# Mutational analysis of a minibinder against alkylhydroperoxidase AhpD core

The target was the alkylhydroperoxidase AhpD core from Pseudomonadota.

Target sequence: MSRITVPAREAAPAASQPLLDAVEKQLGVVPNLFRLVALSPAALQGFLGFNGALSKALDVKTRERIAITVAQANGCDYCLSAHTYLGLNLAKIDNTEIALNRRGASSDPKANAAVAFARKITENHGRAAEADLQAVRAAGYTDAQIIEIIAVVAENIYTNMVNIVAGTEIDFPVVLASEAA

Starting binder sequence: NLSREEMFEIFLKMAIDLYKERYGEEDAEAYKILAKVARQYVEISQPPYEKRAFENFMQMIIRRLKDPEFVKKLQ

The two are predicted to dock like this:
């Protein structure tokens, strides 16, 4: 049971209802995370807006790879479970790739630089050596795309913190950060 | 402790029961999709397997089985 009560879909604040409708239209269901965040219409609106803008910036495979890397680094079982399922079924990355992403690596050389950078800045609170930044550039990411990688990291840290603080019940196949990939 | 195959059979039966509860019908093609999804769940999910976690997940899938575009993504 979560430490912060997740409202039933119908019981979420009225201002959150159109936002939850949009989530349901896109996903077909409203996962526990979204109902939890819906306790604050402002928080839900901000998150969906940020996530929506980023969906047009980096490709879905790279965003899911980063999400898996960040979830593992922060030990968020909910997020790791959700992104494993979404990675397999929406982004079409396979289990071998997901295992690499959990270690901050990727079989795609360009994405490998992105997830290695994402892991580094997640673990070190934004701190990265000059060599880390140069590796991302050498892989072909522009400065604008580096900002986008940082943004995707930040949005995942947010959802990691929400789910860890609340102890959100997992509504995806369970993948635990404590179990090695 | 039950094997993955034993858990798959239990979870598939649960998924079929949930489908019939929601739609009030038998549908062999839907059941093929449910079997694929339940197999994937057992293969991804780490033991111990919990019925509540599976039920939460499967309800999300079942709600969309009448949407042809969603079904295509599962296949």
């Amino acid at each position: 049971m979560s430490r912060i009560t997740v409202p039933a879909r119908e019981a979420a604040p009225a201002a959150s209802q159109p936002l939850l409708d949009a989530v349901e239209k896109q996903l077909g269901v409203v996962p526990n995370l979204f109902r939890l965040v819906a306790l604050s219409p402002a928080a839900l609106q901000g998150f969906l807006g940020f996530n929506g803008a980023l969906s047009k910036a980096l490709d879905v495979k790279t965003r899911e790879r980063i999400a898996i890397t960040v979830a593992q680094a922060n030990g968020c079982d909910y997020c790791l479970s959700a992104h494993t399922y979404l990675g397999l079924n929406l982004a079409k990355i396979d289990n071998t790739e997901i295992a690499l992403n959990r270690r901050g690596a990727s079989s795609d050389p360009k994405a490998n630089a992105a997830v290695a950078f994402a892991r580094k800045i997640t673990e070190n609170h934004g701190r990265a050596a000059e060599a880390d930044l140069q590796a991302v550039r050498a892989a072909g990411y522009t400065d604008a795309q580096i900002i986008e990688i940082i943004a995707v990291v930040a949005e995942n840290i947010y959802t990691n913190m929400v789910n860890i603080v609340a102890g959100t019940e997992i509504d995806f196949p369970v993948v635990l950060a404590s179990e090695a990939a | 402790n039950l094997s993955r195959e034993e858990m798959f059979e239990i979870f598939l039966k649960m998924a079929i029961d949930l489908y019939k509860e929601r739609y009030g019908e038998e549908d062999a093609e839907a059941y093929k999709i449910l079997a694929k999804v339940a197999r994937q769940y057992v293969e991804i999910s780490q033991p111990p397997y919990e019925k509540r976690a599976f039920e939460n997940f499967m309800q999300m899938i079942i709600r969309r089985l009448k949407d042809p575009e969603f079904v295509k993504k599962l296949q």

Every structure and binding outcome reported here came from computation, not experiment.

(1) Mutating binder Phe57 to Tyr and Met60 to Leu, both in helix 3, was predicted to diminish binding greatly. In the parent, both residues lay against target Asp171 and Phe172, with Phe57 also reaching target Tyr85 and Pro173, and Met60 target Val29 and Pro31. The mutant could not be placed reliably on the target, and this design alone could not apportion the blame.

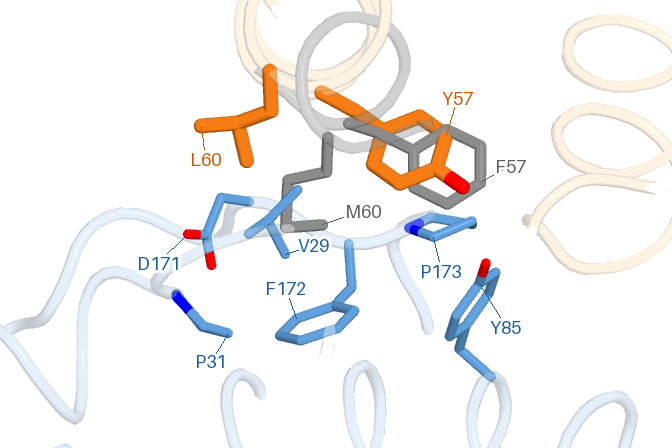
Binder Phe57 to Tyr and Met60 to Leu (old side chains gray, new orange), with target Val29, Pro31, Tyr85 and Asp171 through Pro173 in blue. Only one of the repeated predictions is pictured each time, with dashes for its possible hydrogen bonds; the text goes by what most predictions agree on, which may be fewer bonds.

(2) With Phe57 to Tyr alone, the design was predicted to bind far worse than the parent. Again no dependable binding mode emerged. Tyrosine adds only a hydroxyl, suggesting that the largely hydrophobic site around target Tyr85, Phe172 and Pro173 lacked either room or a partner for this group.

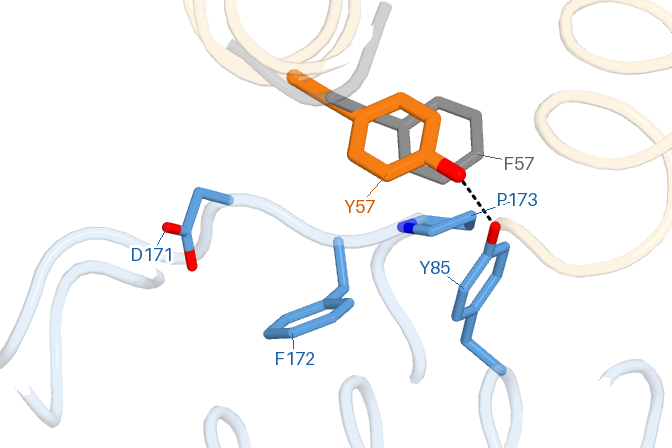
Binder Phe57 to Tyr, with target Tyr85, Asp171, Phe172 and Pro173.

(3) Asn56 to Arg, in binder helix 3, was predicted to be harmless but no real help, and was not kept. Arginine preserved the contact with target Asp171, adding a salt bridge to target Glu169 and a hydrogen bond to the backbone of target Ile170. However, binder Arg52 lost its own bridge to Glu169, so one arginine may simply have replaced the other.

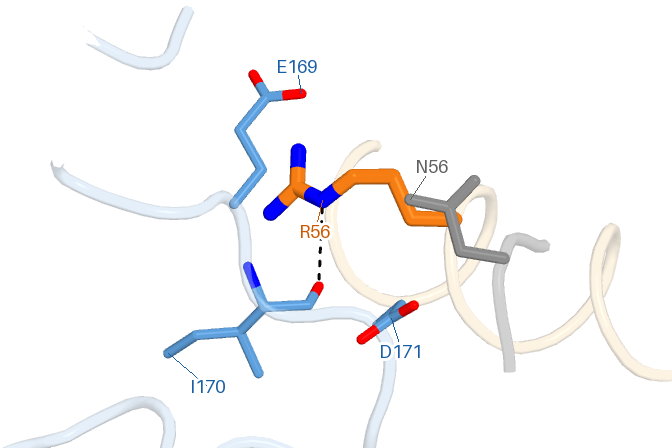
Binder Asn56 to Arg, beside target Glu169, Ile170 and Asp171.

(4) The design carrying Tyr41 to Phe, in helix 2, outperformed the parent in silico and took its place. Tyrosine had rested on target Pro173, whereas phenylalanine also reached target Phe172, although binder Ser45 lost contact with Pro173. Removing the hydroxyl may have let the ring settle against this nonpolar pair.

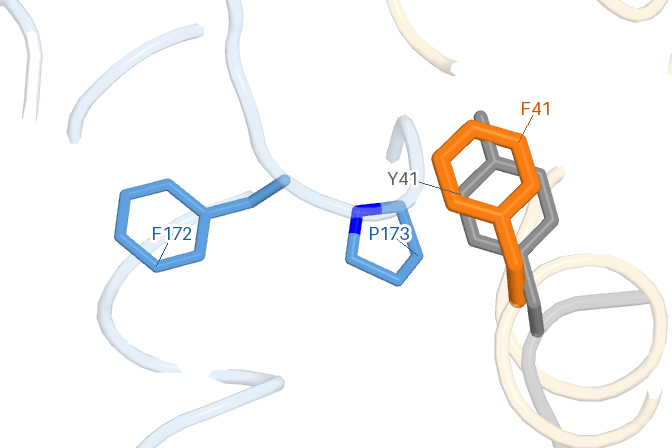
Binder Tyr41 to Phe, with target Phe172 and Pro173.

(5) Changing Arg64 to Gln in helix 3 was expected to give a much weaker binder. In the parent, arginine formed a salt bridge with target Glu24 and a hydrogen bond to the backbone of target Gly28. Glutamine hydrogen-bonded to both, but being neutral could not preserve the salt bridge, which pointed to the charge as the important feature.

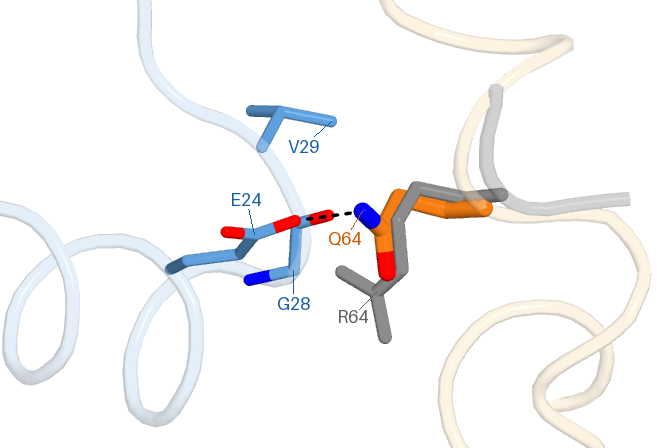
Binder Arg64 to Gln, near target Glu24, Gly28 and Val29.

(6) Binder Asn56 to Glu was predicted to be very harmful. The parent's asparagine donated a hydrogen bond to the backbone of target Ile170 and lay against target Asp171, while the mutant yielded no trustworthy complex. Since arginine had been tolerated here, repulsion from the target's acidic Glu169 and Asp171 was a plausible cause.

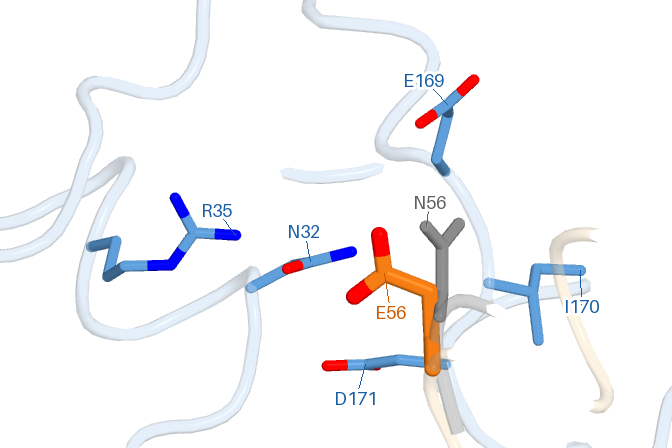
Binder Asn56 to Glu, with target Asn32, Arg35 and Glu169 through Asp171.

(7) Ser45 to Ala, in the binder loop between helices 2 and 3, was predicted to diminish binding. Serine had hydrogen-bonded to the backbone of target Val174; alanine instead leaned on target Pro173, and binder Gln46 lost contact with target Glu179. A small nonpolar contact apparently did not repay the loss of the hydroxyl.

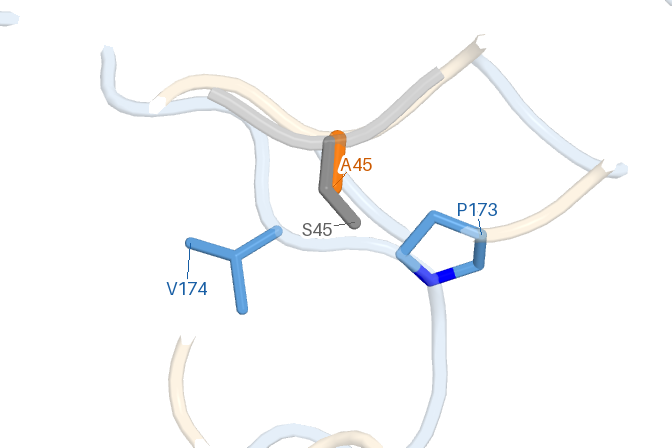
Binder Ser45 to Ala, beside target Pro173 and Val174.

(8) Together, Pro47 to Val in the same loop and Lys73 to Arg in helix 4 were predicted to boost binding, and both were carried forward. Proline had made no lasting contact, whereas valine met target Val174 and Leu176. Lysine had only grazed target Lys25, whereas arginine, with its richer set of donors, hydrogen-bonded to the backbone of target Lys25, Gln26 and Leu27. Binder Ser45 and Ala53 also gained contact with target Pro173 and Ile170, respectively. Neither mutation could be credited separately.

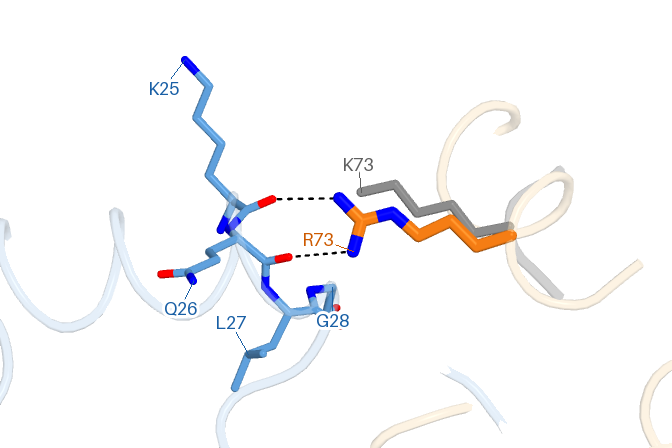
Binder Lys73 to Arg, with target Lys25 through Gly28.

(9) Reverting binder Phe41 to Tyr while mutating Arg64 to Gln gave a design that badly underperformed in silico. The ring lost target Phe172, and the salt bridge to target Glu24 became a hydrogen bond. Binder Ser45 also let go of target Pro173 and Val174, and binder Arg73 of target Gln26. Given design 5, the glutamine could have accounted for much of the decline.

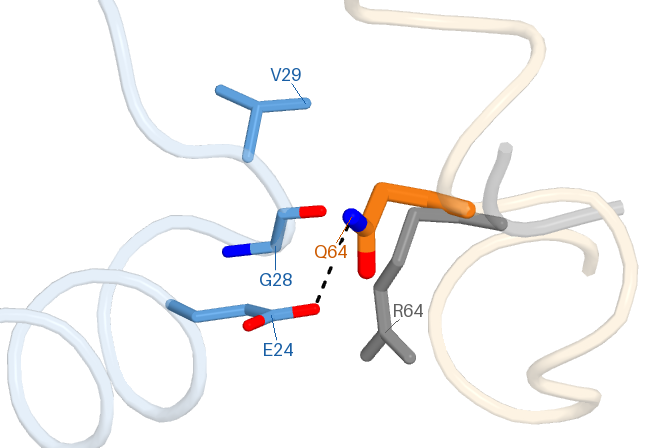
Binder Arg64 to Gln, with target Glu24, Gly28 and Val29.

(10) After mutation of Ser45 to Val, the design was predicted to bind far worse. Serine had touched target Pro173 and bonded to the backbone of target Val174, but the valine variant found no convincing placement. Valine, like alanine, lacks a hydroxyl, and its extra nonpolar bulk beside a polar backbone may have added to the penalty.

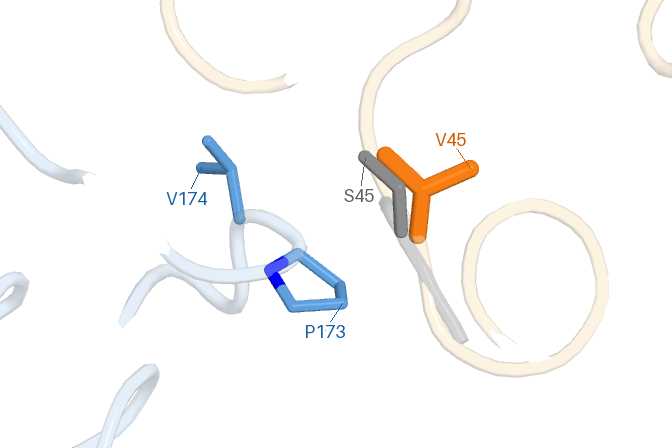
Binder Ser45 to Val, near target Pro173 and Val174.

(11) With Ser45 to Thr, the design was expected to be a stronger binder, and it became the parent. Threonine kept both the contact with target Pro173 and the hydrogen bond to target Val174, while binder Val47 and Ala53 lost target Leu176 and Ile170, respectively. The contacts did not explain the gain. Still, threonine and valine are nearly the same shape, so their contrast supported a role for the hydroxyl.

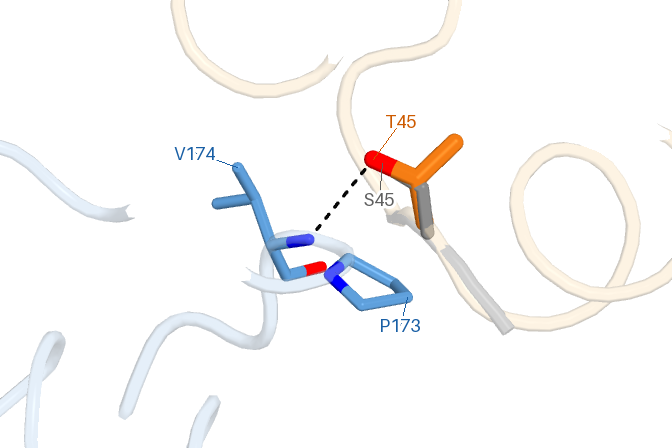
Binder Ser45 to Thr, with target Pro173 and Val174.

(12) Pairing binder Thr45 to Phe with Arg64 to Tyr was predicted to be severely harmful. No reliable complex was obtained. The aromatic residues removed both the hydroxyl that bonded to target Val174 and the charge that paired with target Glu24, and either loss may have contributed.

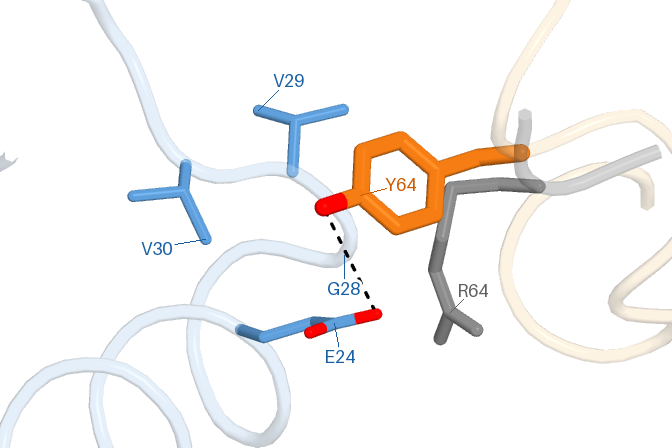
Binder Arg64 to Tyr, beside target Glu24 and Gly28 through Val30.

(13) Mutating binder Phe57 to Ser was predicted to diminish binding sharply. Serine retained target Tyr85, hydrogen-bonding to it through its own backbone, but gave up target Asp171, Phe172 and Pro173. The binder shifted, bringing its Ala53 onto target Asp171 and Phe172 and loosening its Arg52 from target Glu169. The large ring thus appeared to anchor helix 3.

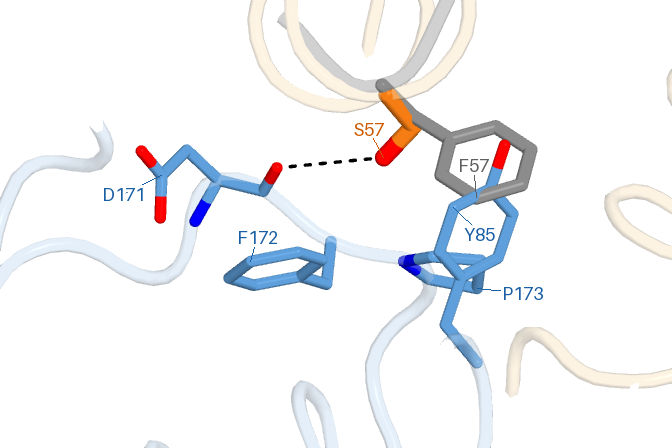
Binder Phe57 to Ser, with the old binder overlaid on the new pose beside target Tyr85 and Asp171 through Pro173.

(14) On its own, reverting binder Phe41 to Tyr left predicted binding about unchanged, and phenylalanine was retained. Tyrosine kept target Pro173 but lost target Phe172. The advantage seen in design 4 therefore seemed to depend on the surrounding sequence.

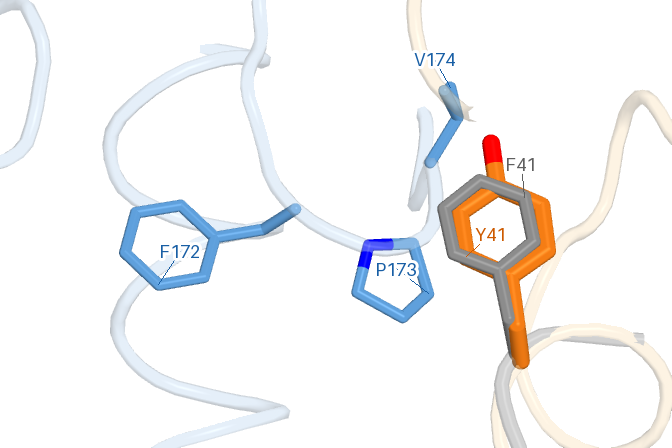
Binder Phe41 to Tyr, with target Phe172, Pro173 and Val174.

(15) A design combining Phe41 to Ala with Arg52 to Tyr, the latter in helix 3, was expected to be a far weaker binder. It gave up the ring that covered target Phe172 and Pro173 and the charge that engaged target Glu169. Its position on the target was uncertain, and the two effects could not be separated.

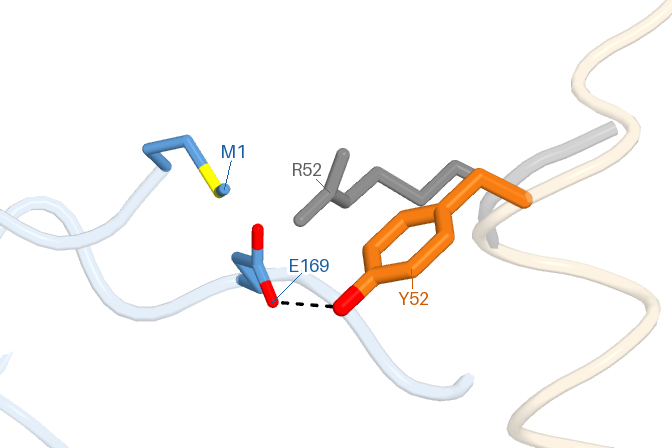
Binder Arg52 to Tyr, near target Met1 and Glu169.

(16) With Gln40 to His in helix 2 and Leu74 to Trp in helix 4, the design underperformed in silico. Histidine kept the hydrogen bond to target Asn89 and also pressed against it, while tryptophan, like leucine, only brushed target Tyr85. Elsewhere, binder Ala53 regained target Ile170, but binder Met60 lost target Phe172 and binder Arg73 its bond to target Gln26. The cost may have been indirect, and could not be assigned to either mutation.

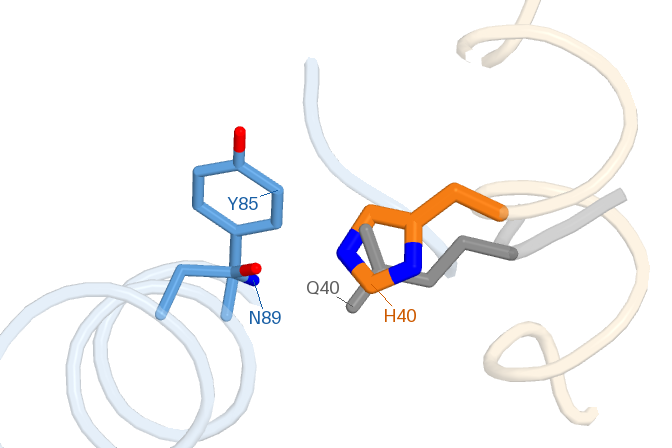
Binder Gln40 to His, with target Tyr85 and Asn89.

(17) The design carrying only Arg52 to Gln was predicted to bind much worse. Arginine had lain against target Glu169 and formed a salt bridge with it, whereas the shorter, neutral glutamine scarcely reached it. Charge, and perhaps length, seemed to matter here.

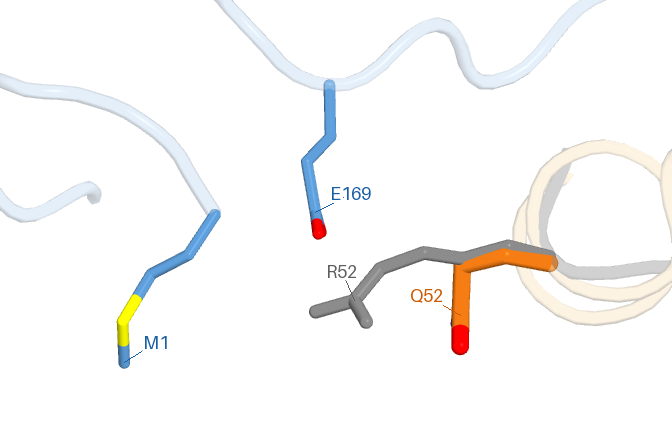
Binder Arg52 to Gln, beside target Met1 and Glu169.

Design 11 was the best overall, carrying Tyr41 to Phe, Ser45 to Thr, Pro47 to Val and Lys73 to Arg. It was predicted to bind far better than the starting binder, and its interface was modelled with confidence.

Final binder sequence: NLSREEMFEIFLKMAIDLYKERYGEEDAEAYKILAKVARQFVEITQVPYEKRAFENFMQMIIRRLKDPEFVKRLQ

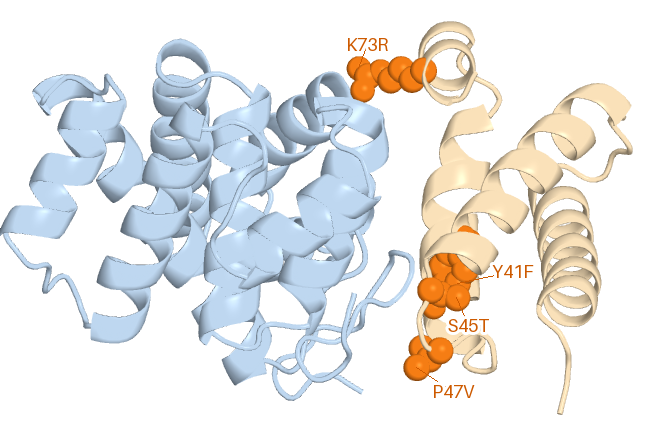
The final complex, with the target in pale blue, the binder in pale orange and the side chains that differ from the start as orange spheres.

For this target, the predictions favored a hydrophobic centre flanked by positive charge. Binder position 57 called for phenylalanine against target Tyr85, Phe172 and Pro173, with nonpolar support from binder Ile44 and Met60 and an aromatic ring at 41, where phenylalanine matched or beat tyrosine. Arginines at binder positions 52 and 64 were favored as partners for target Glu169 and Glu24. In the binder loop, position 45 preferred a small hydroxyl residue, ideally threonine, bonded to the backbone of target Val174 alongside binder Gln46. Binder Val47 and Arg73 were predicted to be helpful, though tested only as a pair. The predictions disfavored neutralizing binder Arg52 or Arg64, placing an acid at 56, removing the hydroxyl at 45, and either adding a hydroxyl to the ring at 57 or taking that ring away.